# Swapping side chains on a nanobody against Holliday junction resolvase

The surface of Holliday junction resolvase covered by this nanobody was largely helical, with adjoining strand and loop residues. It offered exposed leucines and tryptophans among charged and polar side chains. All structures and binding outcomes described here came from computation and were not measured.

Target sequence: MTKSRAKGARAELEFAGLCFDNLGIKVERNLEQSRAGGHDLIGLVGWAPEVKARADIPGRSELLSMWAQTLDQANRASAKPVLAVKVNRRGWTIYVDLADLNDSWQRCKSWAAIEPEDFFQLVREGM

Starting binder sequence: QVQLVESGGGLVQAGGSLRLSCAASGSISDYQVVGWYRQAPGKQRELVAAIFSDGSKYYADSVKGRFTLSRDNAKNTVYLQMNSLKPEDTAVYYCNVYNGRFYWGQGTQVTVSS

The two are predicted to dock like this:
Amino acid sequence: MTKSRAKGARAELEFAGLCFDNLGIKVERNLEQSRAGGHDLIGLVGWAPEVKARADIPGRSELLSMWAQTLDQANRASAKPVLAVKVNRRGWTIYVDLADLNDSWQRCKSWAAIEPEDFFQLVREGM
Amino acid sequence: QVQLVESGGGLVQAGGSLRLSCAASGSISDYQVVGWYRQAPGKQRELVAAIFSDGSKYYADSVKGRFTLSRDNAKNTVYLQMNSLKPEDTAVYYCNVYNGRFYWGQGTQVTVSS
């Protein structure tokens, strides 16, 4: 496993751990790489998580690239997009569509950065 | 429910150019993301280029520097200028808008001969 793939795998496993700790749900890495072109997470029903790890806070262009990939993955999975970014020594930031935070906001076209605990609260309330 | 109609596809030699157009039946400025996907035979559909609601643009690494995405909100039209085309760009290209849901056009075929 290359260093880049190993770093991504660790971040995905850490995020899966957050899902278990906060939701009691087992989330697993989908290792069928030939079809997906990468490591998908399965088990977070209704959501298609994309997990990224970075040494530093990503700039706007890189963040938009990550979000575009997240939307693409969510389209393939027929699920809601969620992007989880871990930055060294700063922790996790979760990105979601505003339209997915509240039924009254379905016409909103913005996406938002939220804390992991707020994301997991959102998921718990939809359970 | 928005309707999207693509045009401008066709057969072109490698190194050539095509301009794809996508006419929308409603306001494209109301969507978070407007853009283009493509699907080659036997492969999954992939995002090629997108414009976000704030005007920021995304391009897939495979097309950066060769493709230019633009929109004309007054005409409800999205364009994809494709330059320096390669045989690997051969695909059906789909116009797309996103705002919590994806809405797709019928697709237009682009074929790049070597």
């Amino acid at each position: 496993m290359t260093k880049s793939r190993a770093k991504g795998a660790r971040a995905e496993l850490e995020f899966a751990g957050l899902c278990f700790d906060n939701l009691g749900i087992k989330v697993e890495r989908n290792l069928e790489q030939s079809r997906a072109g990468g490591h998908d997470l399965i088990g977070l029903v209704g959501w298609a998580p994309e997990v990224k790890a970075r040494a530093d806070i990503p700039g706007r262009s890189e963040l938009l690239s990550m979000w575009a990939q997240t939307l693409d993955q969510a389209n393939r999975a027929s699920a809601k997009p969620v992007l989880a970014v871990k930055v060294n020594r700063r922790g996790w930031t979760i990105y979601v569509d505003l339209a997915d935070l509240n039924d009254s906001w379905q016409r909103c076209k913005s996406w938002a950065a939220i804390e992991p605990e707020d994301f997991f609260q959102l998921v718990r309330e939809g359970m | 429910q928005v309707q999207l109609v693509e045009s401008g596809g066709g057969l072109v030699q490698a190194g050539g150019s095509l301009r794809l157009s996508c006419a929308a039946s409603g306001s494209i400025s109301d969507y978070q993301v407007v853009g283009w996907y493509r699907q080659a035979p036997g492969k999954q559909r992939e995002l090629v280029a997108a414009i976000f609601s704030d005007g920021s643009k995304y391009y897939a690494d495979s097309v950066k520097g060769r493709f230019t995405l633009s929109r004309d909100n007054a005409k409800n039209t999205v364009y994809l200028q494709m330059n320096s085309l390669k045989p690997e760009d051969t695909a059906v290209y789909y116009c797309n808008v996103y705002n919590g849901r994806f809405y797709w056009g019928q697709g237009t075929q682009v074929t790049v001969s070597s």

Residues are numbered sequentially along each chain, with no antibody scheme. At the start, the binder's first variable loop, CDR1, used Gln32 to hydrogen-bond to target Trp67 and Asp97. In CDR2, Phe52 lay against target Leu64 and Trp67, and Asp54 paired with target Arg60. In CDR3, Tyr98 and Phe102 rested on target Leu71. Each round made swaps in the template, meaning the best binder so far.

1. Binding was examined for Ser56Arg/Tyr58Phe, and the prediction was a loss relative to the template. In CDR2, Ser56 had only grazed target Arg60 and Leu64. Arginine pressed against both, bringing like charges together. Phe58 kept the tyrosine's contact with target Ser65 but lost target Ala68. Repulsion was a plausible cause, although neither swap was tested alone.

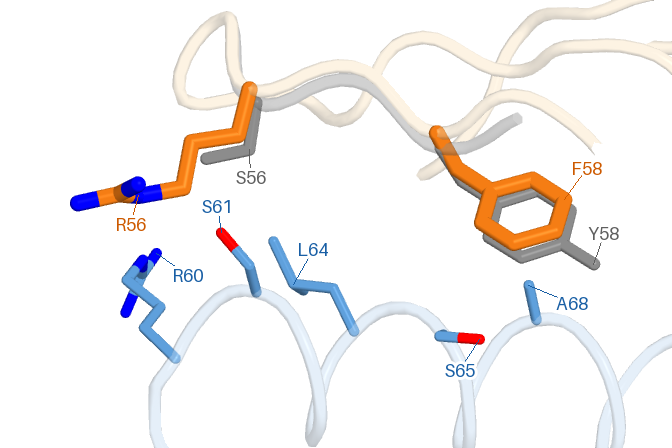
Ser56Arg/Tyr58Phe near target Arg60, Leu64, Ser65 and Ala68, with old side chains gray, new ones orange and target residues blue. Dashes in these pictures mark polar contacts in a single prediction; the discussion ignores those that don't recur across predictions.

2. When introduced into this binder, Val33Ile/Ser56Ala/Tyr98Arg greatly impaired predicted binding. Val33 in CDR1 and Ser56 had made only marginal contacts, whereas Tyr98 had leaned on target Leu71 and hydrogen-bonded to target Asp97. The variant could not be placed reliably, so its contacts were unknown. Putting a charge where an aromatic ring had covered a leucine may have been costly, but the swaps could not be separated.

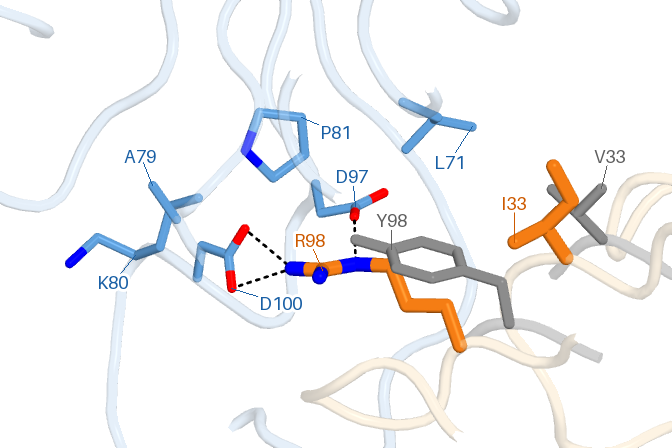
Tyr98Arg and Val33Ile near target Leu71, Pro81 and Asp97.

3. Asp54Tyr left the binder's predicted hold looser than the template's. The CDR2 aspartate had formed a salt bridge with target Arg60, while the tyrosine merely brushed target Ser110. A charge pair had apparently been given up for very little.

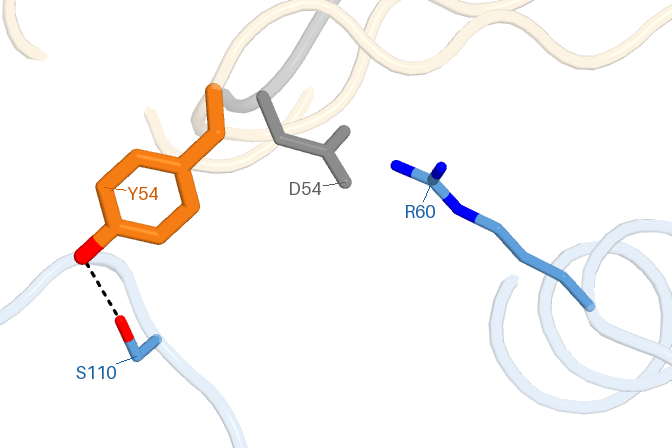
Asp54Tyr with target Arg60 and Ser110.

4. For Asp54Trp, the computed result was a loss of binding relative to the template. The large indole ring reached target Leu64, Ser110 and Trp111, but the bridge to target Arg60 was gone. Added contact surface did not seem to replace a matched charge.

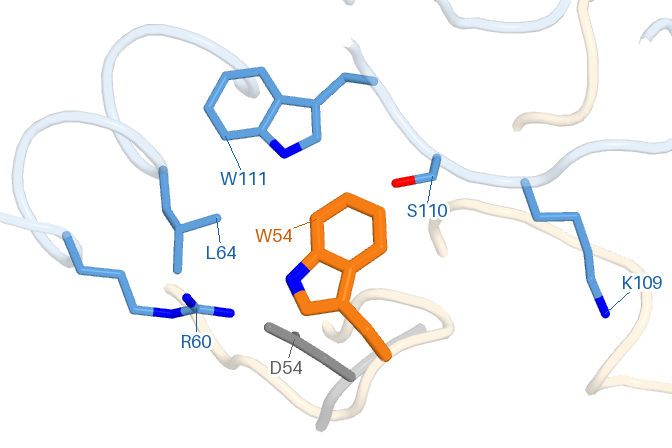
Asp54Trp among target Arg60, Leu64, Ser110 and Trp111.

5. Introducing Phe102Tyr impaired modelled binding. The CDR3 phenylalanine had rested on target Leu71 and Asn75. Tyrosine left the leucine and hydrogen-bonded to the backbone of target Asn75 and Ala79. Binder Tyr98 also gained contact with target Pro81, and binder Asn99 bonded to the backbone of target Gln106. These contacts, mostly gains, did not explain the loss.

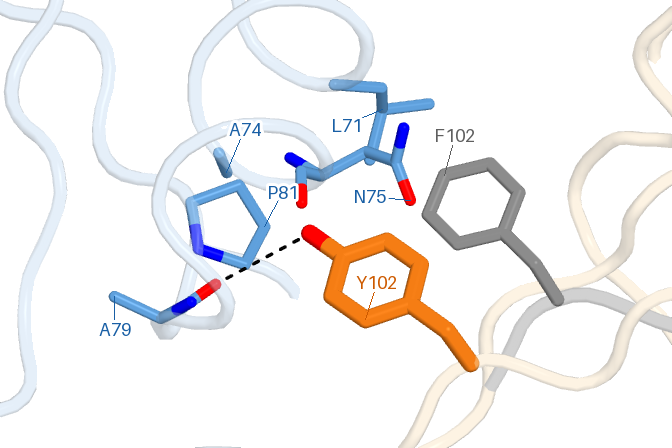
Phe102Tyr near target Leu71, Asn75, Ala79 and Pro81.

6. Asp54Leu loosened the predicted hold on the target. Leucine resembles aspartate in branching but has no charge, and it only skimmed target Arg60. Every uncharged replacement tried here had fared worse, which pointed to the salt bridge as the feature that mattered.

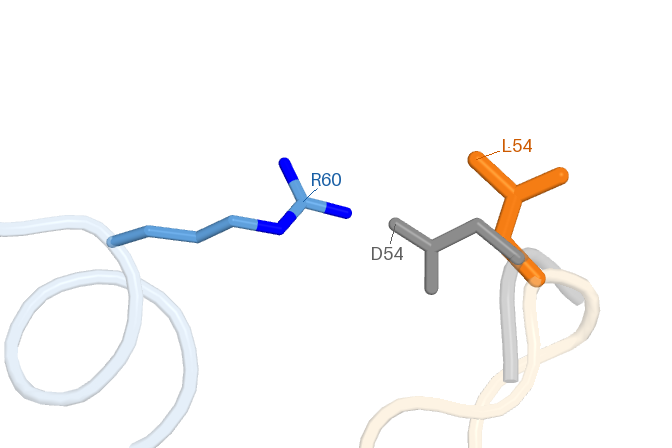
Asp54Leu beside target Arg60.

7. Binding was computed for Tyr98Phe, and the result was a loss against the template. The ring still lay on target Leu71 and Asp97, but without its hydroxyl it could not hydrogen-bond to the aspartate. Binder Phe52 also lost target Trp67, and binder Tyr58 lost target Ala68. The hydroxyl probably helped seat the wider interface.

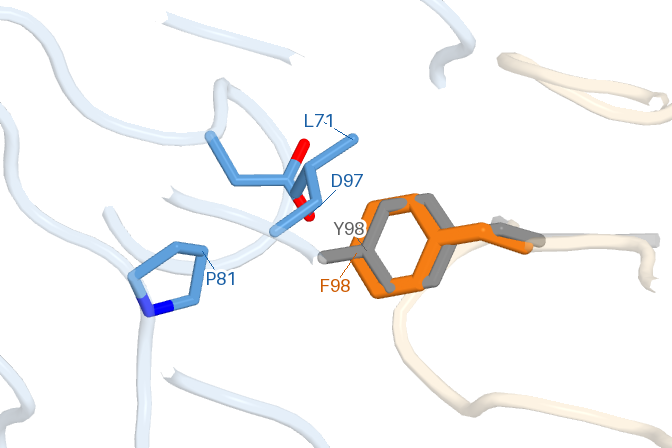
Tyr98Phe with target Leu71, Pro81 and Asp97.

8. In this binder, Tyr31Phe/Tyr58Glu/Phe102Tyr severely impaired predicted binding. Tyr31 in CDR1 had lightly touched target Lys109, Tyr58 had covered target Ser65 and Ala68, and Phe102 had met target Leu71 and Asn75. No trustworthy arrangement emerged for the variant. Phe102Tyr had already been unfavorable alone, and a charge at binder position 58 may have added to the cost.

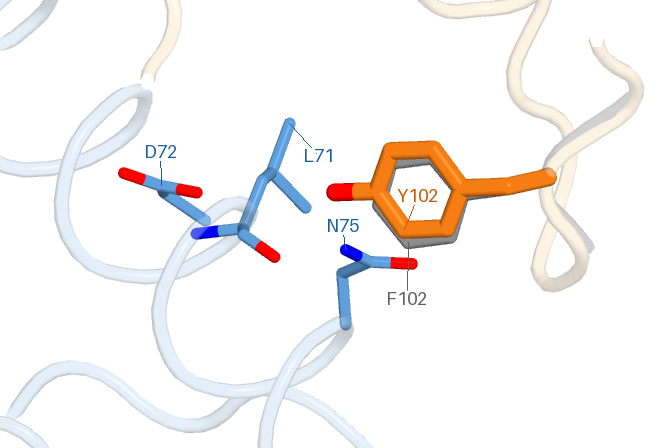
Phe102Tyr near target Leu71, Asp72 and Asn75, with the variant laid onto the earlier design's pose.

9. Ser56Val/Tyr58Phe/Phe102Ser left the expected hold about as it was. Neither Val56 nor Phe58 kept a consistent contact, while Ser102 exchanged the old ring's packing for a hydrogen bond to target Asn75. That ring appeared dispensable, although opposing effects could have cancelled. The template was retained.

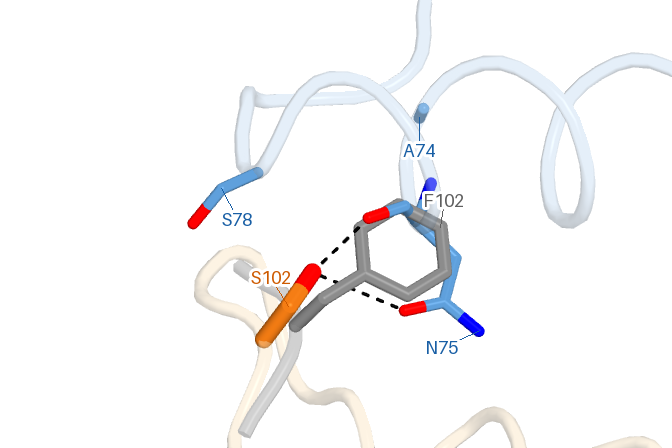
Phe102Ser near target Ala74, Asn75 and Ser78, with the old binder laid onto the new pose.

10. For Tyr58Ser, predicted binding came out roughly level with the template. The serine touched target Leu64, whereas the ring had covered target Ser65 and Ala68. Binder Arg45 also drew near the like charge of target Arg76. The large side chain seemed to offer little net benefit, and the starting design remained the template.

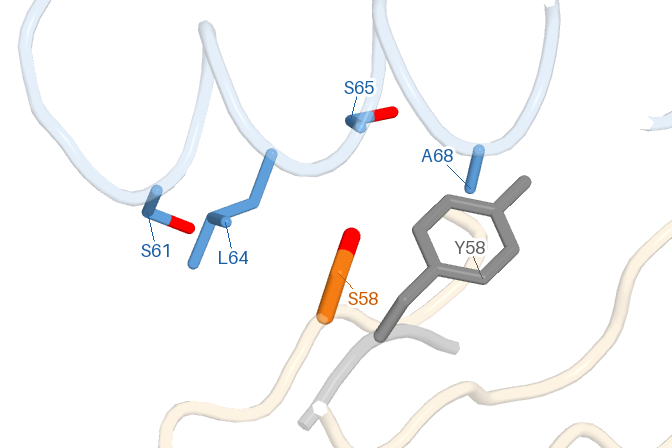
Tyr58Ser with target Ser61, Leu64, Ser65 and Ala68.

11. When introduced into the binder, Phe52Asp improved predicted binding. The phenylalanine had lain against target Leu64 and Trp67. Aspartate kept the leucine contact, formed a salt bridge with target Arg60 and hydrogen-bonded to target Trp111. The binder shifted, bringing its Tyr31 onto target Arg107 and Cys108 and its Val33 onto target Leu64, while its Ser29 and Gln32 lost hydrogen bonds. Either the new charge or the smaller size could have helped. This variant became the template.

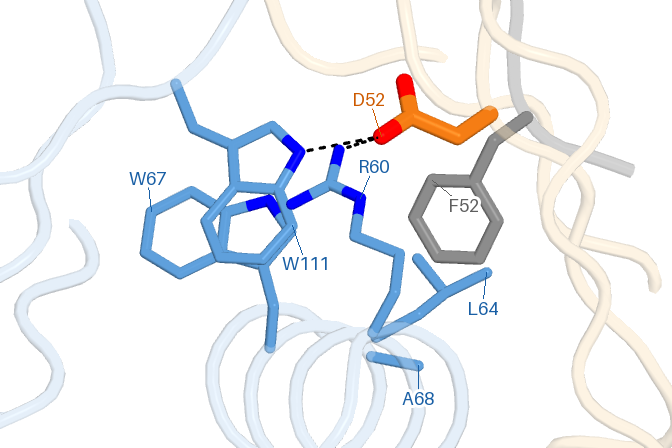
Phe52Asp among target Arg60, Leu64, Trp67 and Trp111.

12. Ser56Thr/Tyr58Gly left the modelled hold tighter than the new template's. Thr56 settled against target Arg60 and Leu64, which serine had only grazed, and hydrogen-bonded to the arginine. Gly58 largely gave up the tyrosine's contact with target Leu64 and Ser65. The binder moved again, restoring the bonds from its Gln32 to target Trp67 and Asp97, while its Asp52 lost the bond to target Trp111. Better filling at one position and less bulk at the other may both have contributed, and both swaps were carried forward.

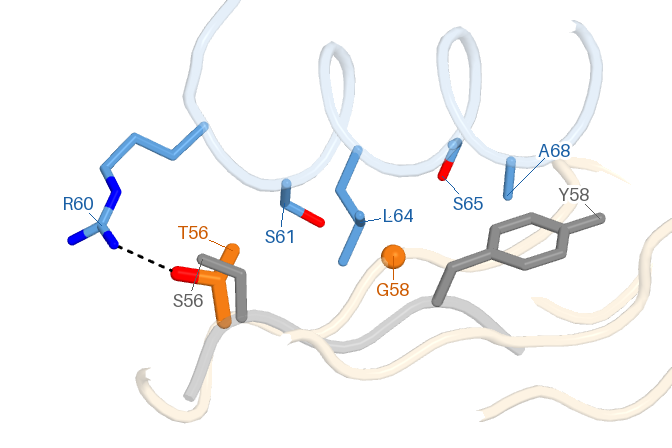
Ser56Thr/Tyr58Gly near target Arg60, Ser61, Leu64 and Ser65.

13. Binding was examined for Thr56Val/Asn99Gly/Phe102Ser, and the prediction was a gain over the template. Valine, a nonpolar counterpart of threonine, stayed against target Arg60 and Leu64 without the hydrogen bond. In CDR3, Gly99 let go of target Lys109, and Ser102 only brushed target Asn75, abandoning target Leu71 and Asp72. Meanwhile, binder framework residues Arg45 and Trp104 gained hydrogen bonds to target Asn75, and binder Gln32 bonded to the backbone of target Ser110. A trimmer CDR3 may have let the framework approach, but no single swap could be credited. All three entered the template.

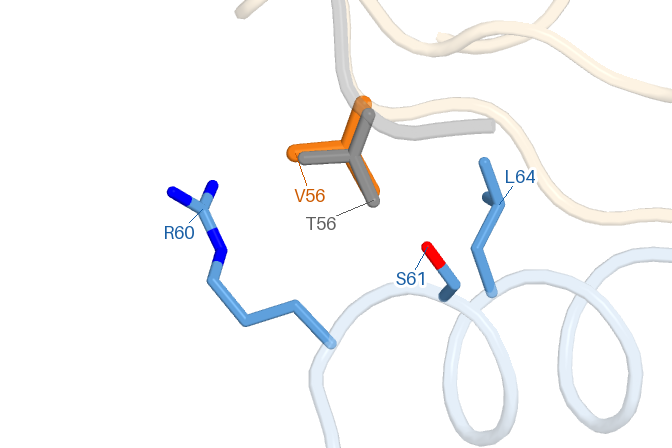
Thr56Val with target Arg60, Ser61 and Leu64.

14. Introducing Ser102Asn had essentially no effect on predicted binding. Asparagine made fuller contact with target Asn75 than serine had, without evident benefit. Either small polar residue seemed acceptable, and the template kept serine.

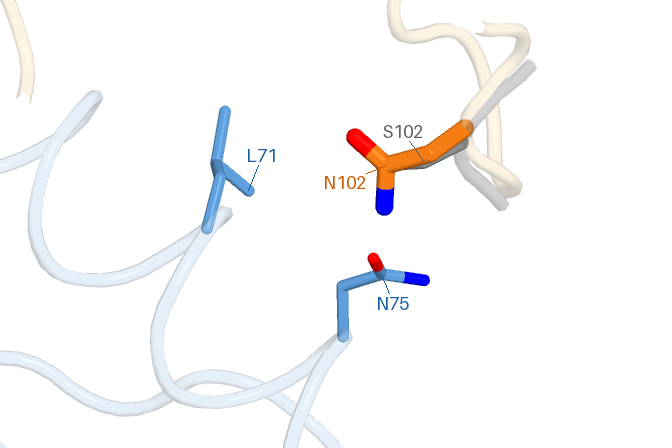
Ser102Asn beside target Leu71 and Asn75.

15. Gly58Tyr left the computed hold looser than the template's. The restored ring lay on target Leu64 and Ser65, which glycine had scarcely reached. In the binder's framework, however, Tyr37 lost target Asp72, Gln44 lost target Arg76, and Arg45 lost its bond to target Asn75. Bulk here had mattered little in round 10, but in this pose it apparently held the framework away.

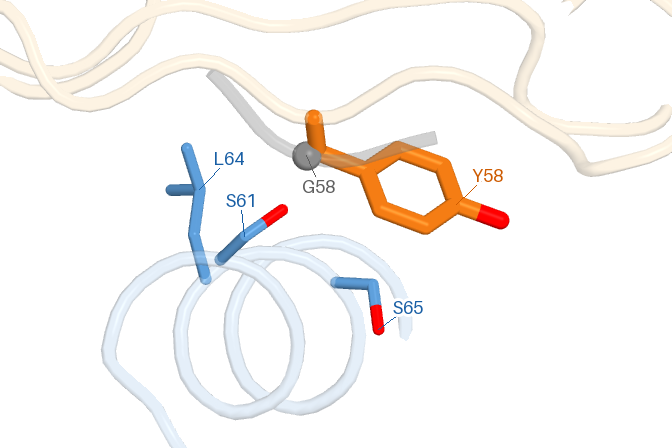
Gly58Tyr with target Ser61, Leu64 and Ser65.

16. For Asp52Phe/Gly58Tyr, the predicted result was weaker binding than the template's. Asp52 had by now been resting only on target Leu64, and phenylalanine added target Trp67 and Ala68. Tyr58, replacing a glycine with little contact, covered target Ser65, Ala68 and Gln69. Yet the binder shifted, its Gln32 losing target Ser110 and Trp111 and its Val33 losing target Leu64. The rings seemed to gain local contact at the expense of CDR1, and they were not kept.

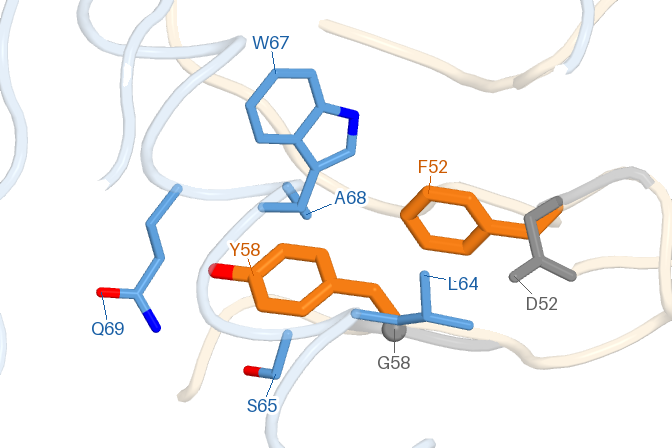
Asp52Phe/Gly58Tyr near target Leu64, Ser65, Trp67, Ala68 and Gln69, with the old binder laid onto the new pose.

The best design overall came from round 13 and carried Phe52Asp/Ser56Val/Tyr58Gly/Asn99Gly/Phe102Ser relative to the start. It was predicted to bind far better than the starting nanobody, and its interface was modelled with confidence.

Final binder sequence: QVQLVESGGGLVQAGGSLRLSCAASGSISDYQVVGWYRQAPGKQRELVAAIDSDGVKGYADSVKGRFTLSRDNAKNTVYLQMNSLKPEDTAVYYCNVYGGRSYWGQGTQVTVSS

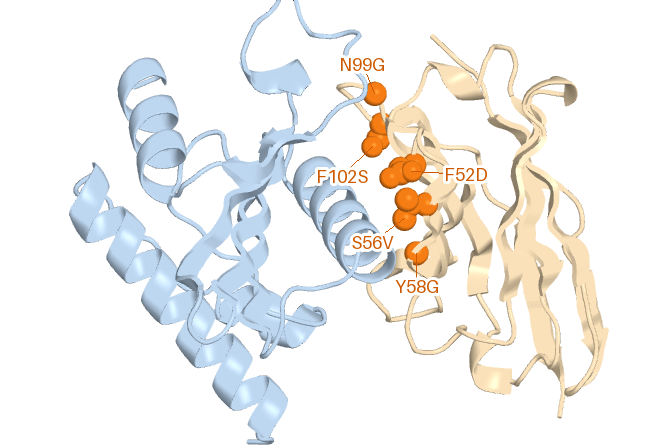
The whole final complex, with the target pale blue, the binder pale orange and side chains that differ from the start shown as orange spheres.

Against this target, the predictions favored keeping an acid at binder position 54 to pair with target Arg60, and a tyrosine at 98 to cover target Leu71 and bond to target Asp97. In the best model, binder Gln32 supplied hydrogen bonds to target Trp67, Asp97 and the nearby loop backbone. Binder Val33, Ala50, Asp52 and Val56 gathered around target Leu64, while the binder's Tyr37, Gln44, Arg45, Leu47 and Trp104 laid the framework along the helix.

Around these anchors, the predictions favored compact binder side chains: aspartate at 52, glycine at 58 and, on the evidence of combined swaps, threonine or valine at 56, glycine at 99 and a small polar residue at 102. They disfavored removing the charge at 54 or the hydroxyl at 98, placing tyrosine at 102, and probably setting a positive charge beside target Arg60. They also disfavored returning large rings to binder positions 52 and 58, where extra local contact appeared to cost the fit of the interface as a whole.